# Reading a minibinder interface on an XRE-family regulator

The starting design is a 63-residue minibinder that lays an N-terminal loop and two helices against a *Rhizobium wenxiniae* transcriptional regulator with an XRE-family helix-turn-helix domain.

Target: MPRVKTREAVESIDPSILDDLSLPDRLAIGIDRLKRDRGARAKELAEQLGVTEAYMSQVLRGMRDVKLSTLDKMAREWNVTIEELLAVTDTDLPRVAALLARRKKTKRDLPD

Starting binder: SPNLYEIADSPEDAEMIMEFDRFFKRWLRERGIDPKENSDELWERYFDEVERLAKADRRRRQQ

This is the structural model for those sequences.
């Protein structure tokens, strides 16, 4: 079962999918970008924020509507602006596609 | 986790999050997986497994 995203698949992704992102989705994508840029793991970011890996994993899946005070803390503890954290660009398209694909699989399995 | 209770939705939510973290650690131990190897990918696998089991349980209860 192919689960691996290829360079070809990434290059074919329609940027208009960015219009469907909620703020929790944008946060998840922004944190994933932060991890890649720093070579950090979610565990390390969780430690800096003072939360568990479980909490961070839920945020990374777009499952958490975080408090505004939590966004402030994220910005301070991770030394990023809130604007940078919530920005989504073309370089994020593979993660956006992965997030949306996971959501689509969940709906497919629901009985009528 | 010094900030989890302030950050979670409620004290009950914080307790559930900590329990979920403990279940993940046990899941790793049962499979002989060193939690320091690749936590990000292992969390993705764990979530996929939990969701699959939850779907199977819902289908069973509907019979």
């Amino acid at each position: 079962m192919p689960r691996v995203k290829t360079r070809e698949a990434v290059e074919s992704i329609d940027p208009s999918i960015l219009d469907d992102l909620s703020l929790p989705d944008r946060l998840a994508i922004g944190i994933d970008r932060l991890k890649r840029d720093r070579g950090a793991r979610a565990k390390e970011l969780a430690e800096q924020l003072g939360v568990t890996e479980a909490y961070m994993s839920q945020v990374l899946r777009g499952m958490r509507d975080v408090k505004l005070s939590t966004l402030d803390k994220m910005a301070r503890e991770w030394n990023v602006t809130i604007e940078e954290l919530l920005a989504v660009t073309d370089t994020d398209l593979p993660r956006v596609a992965a997030l949306l694909a996971r959501r689509k699989k969940t709906k497919r399995d629901l009985p009528d | 986790s010094p900030n989890l209770y302030e950050i979670a939705d409620s004290p009950e939510d914080a307790e559930m999050i900590m329990e979920f973290d403990r279940f993940f650690k046990r899941w790793l131990r049962e499979r002989g997986i060193d939690p320091k190897e690749n936590s990000d990918e292992l969390w993705e696998r764990y979530f996929d497994e939990v969701e699959r089991l939850a779907k199977a349980d819902r289908r069973r209860r509907q019979q």

The binder's loop runs along target L49, G50 and V51 and reaches K67. Its first helix covers target A54 and Y55, while its second meets S57, Q58 and R61. Binder carboxylates pair with target K35, R61, R64 and R102. All structures here are computed, and every effect on binding comes from a calculated interface score rather than an experiment.

## I7L + F47M + Q62E

Binder I7 packs against target V51, Y55 and T70, F47 covers target S57, Q58, R61 and M63, and Q62 grazes target P111. What happens when all three change?

Result: The variant ranks far lower, with no reliable pose. Reshaping two hydrophobic contacts may spoil the fit, though neither is tested alone.

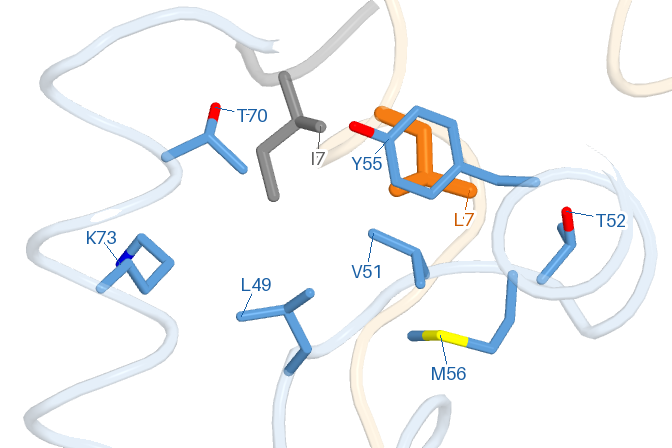
I7L overlaid on the earlier pose near target V51, Y55 and T70, with the old side chain gray, the new orange and target residues blue. In every panel, a dashed line is a polar contact in that particular model; the text goes by what most predictions agree on, which may be fewer bonds.

## N3F + E6D

Binder N3 hydrogen-bonds to the backbone of target L49 and G50, and E6's backbone bonds to target K67. How do a ring and a shorter acid fare?

Result: The predicted effect is strongly negative. D6 keeps its bond. F3 touches target G50, V51 and K73 but loses both hydrogen bonds, and neighboring loop residues lose packing, suggesting that asparagine helps seat the loop.

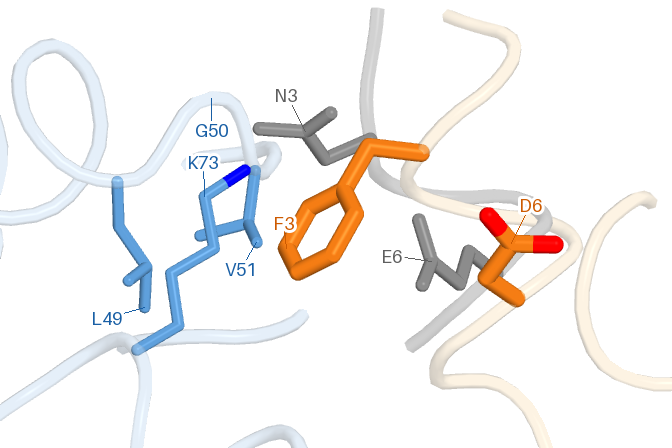
N3F + E6D beside target L49, G50, V51 and K73.

## L4Q + E44D + F47M

Binder L4 packs on target V51 and Y55, E44 pairs with target R61 and R102, and F47 lies over target S57 and M63. What does replacing them do?

Result: This variant is far inferior by the score and finds no dependable placement. Weaker packing or the acid's shorter reach could contribute.

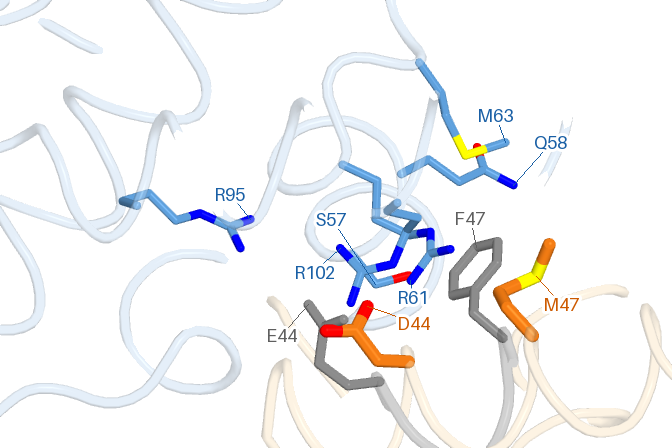
F47M and E44D overlaid on the earlier pose near target S57, R61, M63 and R102.

## I17L + F20W + K36E

Binder I17 touches target A54, Y55 and R64, F20 rests on target A54, and K36 skims target R41. What follows from an isomer, a larger ring and a reversed charge?

Result: The combination is predicted to be beneficial and becomes the running best. L17 contacts target T52, A54 and Y55, W20 stays on A54, and E36 gains a salt bridge to target K43. An acid plausibly suits this basic patch, but the three substitutions share the credit.

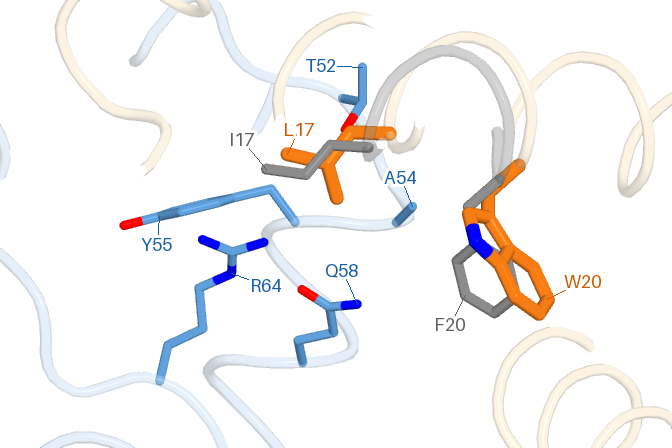
I17L and F20W beside target T52, A54 and Y55.

## L17I + E44D

In the running best, binder L17 packs on target T52, A54 and Y55, and E44 pairs with target R61. What if isoleucine returns and the acid shortens?

Result: The pair ranks lower. D44 retains the salt bridge, I17 trades target T52 for R64, and binder D21 loses its backbone contact with target E53. That rearrangement may explain the cost.

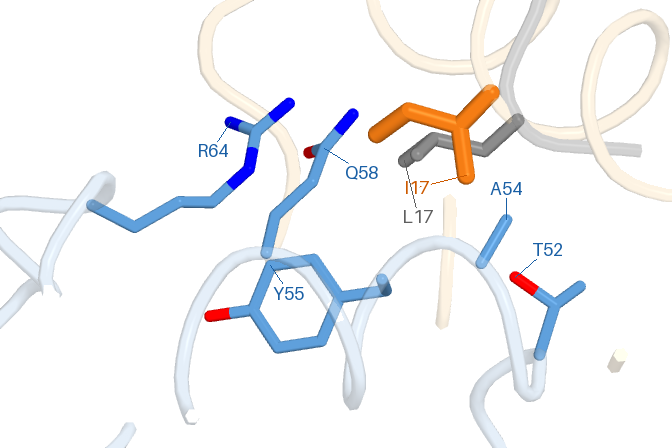
L17I beside target T52, A54, Y55 and R64.

## N3H + E44N

Binder N3 bonds to target L49's backbone, and E44 pairs with target R61. How do histidine and asparagine compare?

Result: The change is predicted to be severely deleterious, leaving the pose uncertain. N44 cannot form a salt bridge, and histidine may not reproduce N3's bonding geometry.

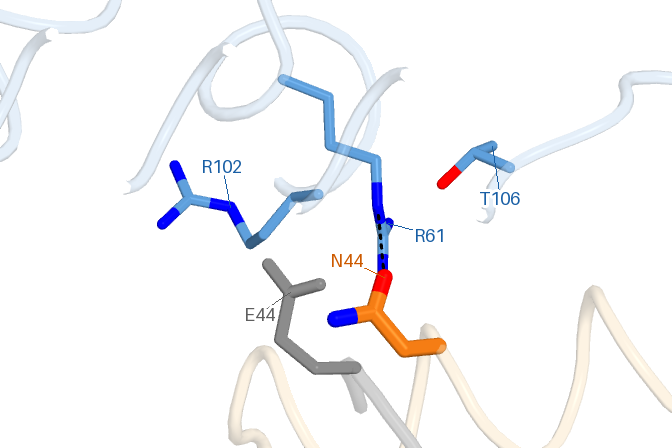
E44N near target R61, R102 and T106.

## N3F + L17I

Binder N3 sits against target L49 and G50, while L17 covers target T52, A54 and Y55. What do phenylalanine and isoleucine do together?

Result: They rank much lower. F3 touches only target G50, and I17 only Y55 and R64. The bond to target L49 disappears and the loop loses contacts with target K73, again pointing toward a role for N3.

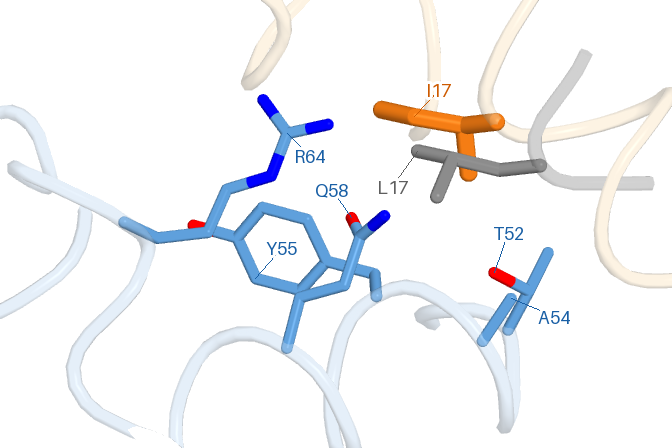
L17I among target T52, A54, Y55 and R64.

## D13Q + L17R

Binder D13 pairs with target R64, near L17's contact with target A54 and Y55. What comes of removing an acid and adding a base?

Result: The predicted effect is sharply negative, with no credible pose. Both substitutions make the binder more positive near target R64, probably an electrostatic mismatch.

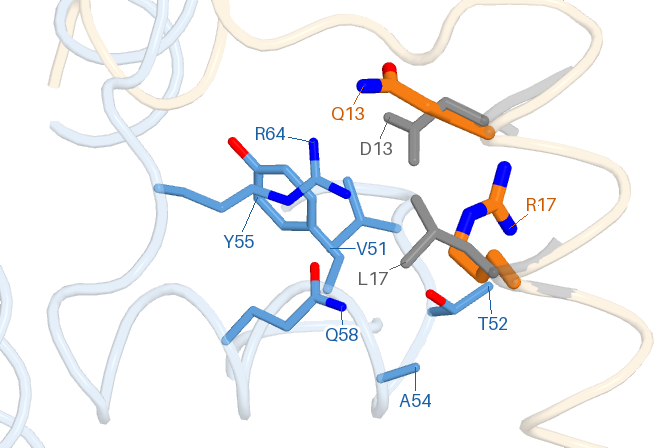
L17R and D13Q overlaid on the earlier pose near target A54, Y55 and R64.

## D21S + F47Y

Binder D21 hydrogen-bonds to the backbone of target E53 and A54, despite E53's like charge. F47 now touches only target R61. How do two hydroxyl-bearing replacements perform?

Result: The variant is greatly inferior by the score, and its placement is unresolved. Serine may be too short to replace aspartate's bonds, although tyrosine's contribution is not separated here.

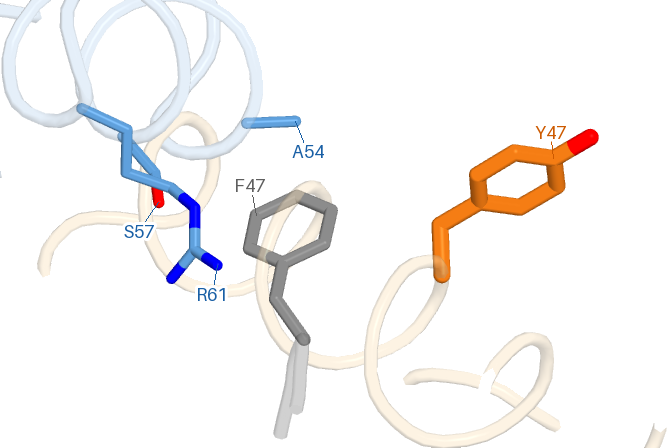
F47Y overlaid on the earlier pose near target A54, S57 and R61.

## D21F + E36D

Binder D21 bonds to the target backbone at E53 and A54, and E36 pairs with target K43. What about a ring at 21 and a shorter acid at 36?

Result: This pair ranks far lower and yields no trustworthy pose. Phenylalanine cannot accept aspartate's hydrogen bonds, and D36 might reach target K43 less easily.

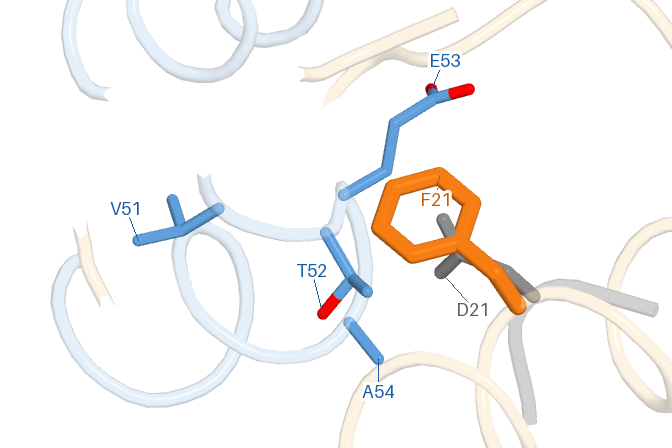
D21F overlaid on the earlier pose near target T52, E53 and A54.

## L4H + F47Q

Binder L4 bonds through its backbone to target G50 and packs on V51 and T52, while F47 leans on target R61. What happens if both become polar?

Result: The change is predicted to be about neutral, so the running best stands. The pose shifts: H4 packs on target V51 and T52 and bonds to T52's backbone, while Q47 touches target R61 and bonds to S57. These bonds may offset losses, including binder E44's salt bridge.

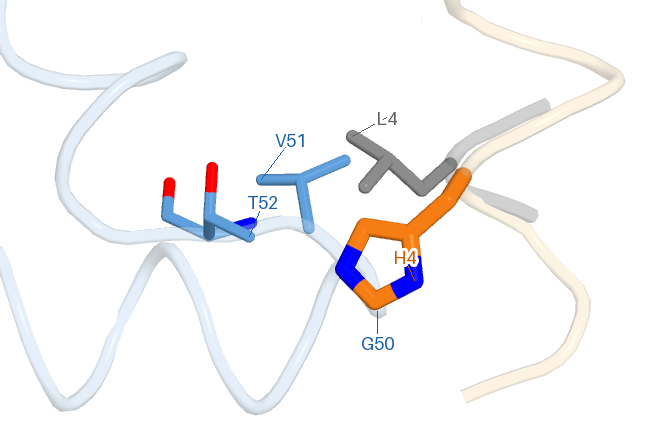
L4H beside target G50, V51 and T52.

## I7V + F24L + E36P

Binder I7 nestles among target V51, Y55, T70 and K73, F24 brushes target E53, and E36 pairs with target K43. What is the effect of three smaller residues?

Result: The predicted effect is heavily negative, and no pose is convincing. Valine may underfill its site, while proline removes a charge and constrains the loop.

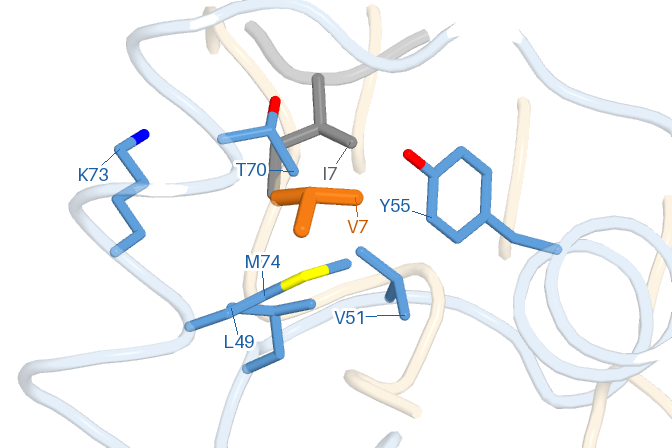
I7V overlaid on the earlier pose near target V51, Y55, T70 and K73.

## L17M + D21V

Binder L17 packs on target T52, A54 and Y55, beside D21's bonds to the target backbone. How does an entirely nonpolar pair fare?

Result: It ranks much lower, without a settled pose. Losing the carboxylate at 21 is the recurring suspect, though methionine could also contribute.

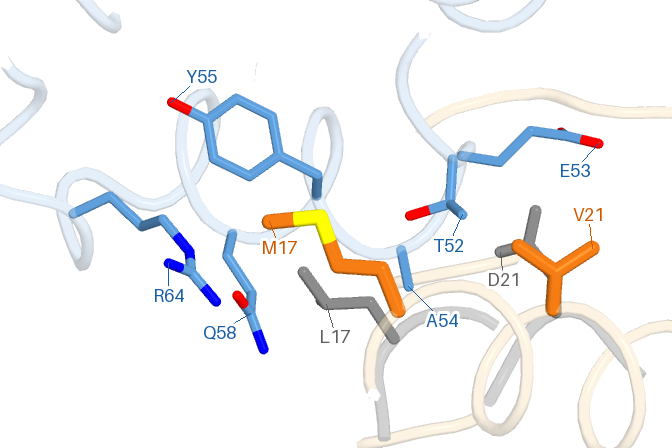
L17M + D21V overlaid on the earlier pose near target T52, E53, A54 and Y55.

## E6D + F47Y

Binder E6 bonds through its backbone to target K67 and pairs with K73, while F47 touches target R61. What do a shorter acid and an added hydroxyl bring?

Result: The variant is superior by the score and becomes the running best. D6 keeps only the K67 bond, but Y47 spreads across target S57, Q58, R61 and M63, a plausible source of the gain. Both substitutions appear in earlier low-ranking variants, which casts suspicion on their partners there, N3F and D21S.

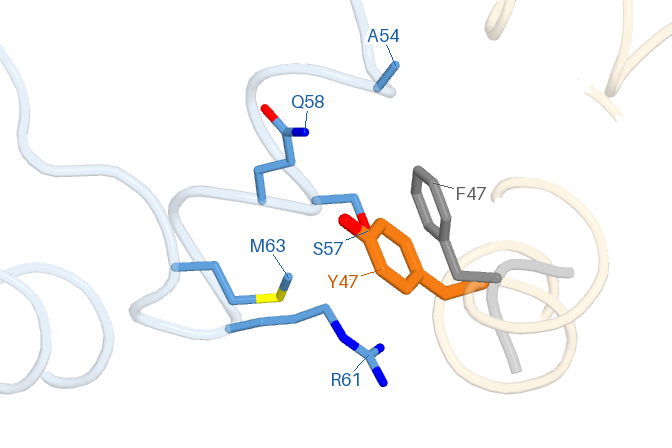
F47Y beside target S57, Q58, R61 and M63.

## L4M + L17I

Binder L4 now bonds to target G50 and packs on V51 and Y55, and L17 touches target A54 and Y55. What do methionine and isoleucine do in this setting?

Result: The predicted effect is positive, and both are carried forward. M4 adds target T52 to its packing, I17 adds target Q58, and binder N3 regains its backbone bond to target G50. Flexible methionine may help the loop settle. Given L17I's earlier showings, its value probably depends on the surrounding residues.

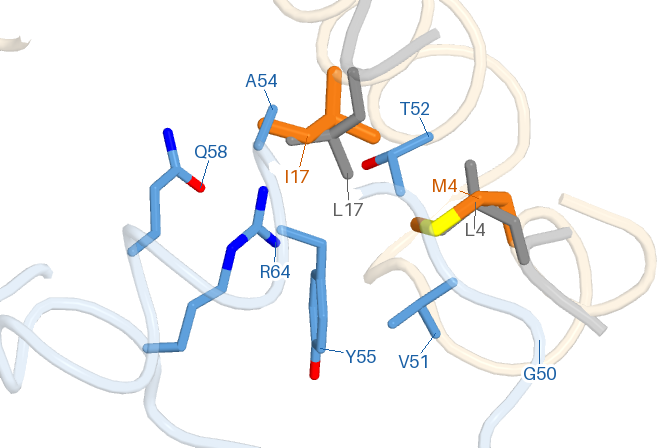
L4M + L17I among target V51, T52, A54, Y55 and Q58.

## A8I + D21K + E44P

Binder A8 and E44 bond through their backbones to target K67 and R61, respectively. E44 also pairs with target R102, and D21 bonds to the backbone of target E53 and A54. What happens when all three are replaced?

Result: The set is predicted to be highly deleterious, with no reliable pose. Lysine cannot accept D21's hydrogen bonds, and proline may distort the second helix.

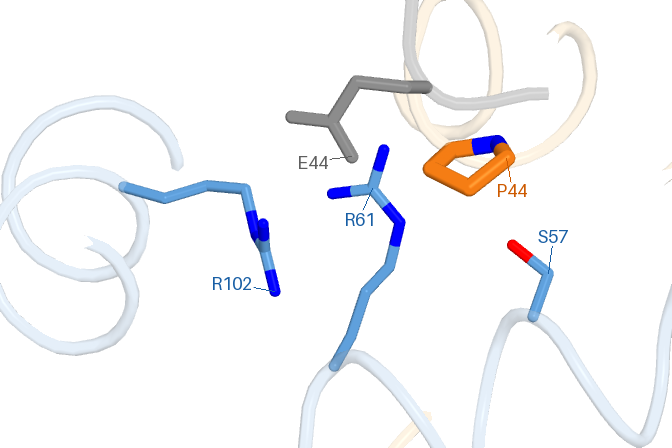
E44P overlaid on the earlier pose near target S57, R61 and R102.

## What this target wants

The overall best carries L4M + E6D + F20W + K36E + F47Y, with isoleucine restored at 17. It ranks far higher than the start, and its interface is predicted with confidence.

Final binder: SPNMYDIADSPEDAEMIMEWDRFFKRWLRERGIDPEENSDELWERYYDEVERLAKADRRRRQQ

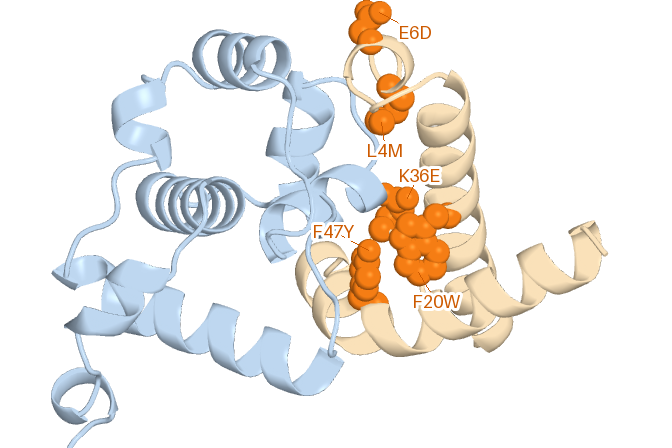
The final complex, with the target pale blue, the binder pale orange and side chains that differ from the start as orange spheres.

The predictions favor small polar groups against the target's exposed backbone: binder N3 at L49, and binder D21 at E53 and A54. Every variant replacing either ranks far lower, though always with other substitutions present.

Over target V51, A54 and Y55, they favor hydrophobic packing from binder M4, I7, W20 and isoleucine or leucine at 17. Binder Y47 covers target S57, Q58, R61 and M63 and, in the final model, hydrogen-bonds to Q58. Positions 4 and 47 can also tolerate hydrogen-bonding polar residues together, with a shifted pose.

Around this center, the models favor acids facing the target's bases: binder D9 and D13 with R64, E36 with K43, D40 with K35, E44 with R102, and D48 with R61. They argue against replacing N3 or D21, reshaping I7, shortening or neutralizing E44, and bringing positive charge near target R64.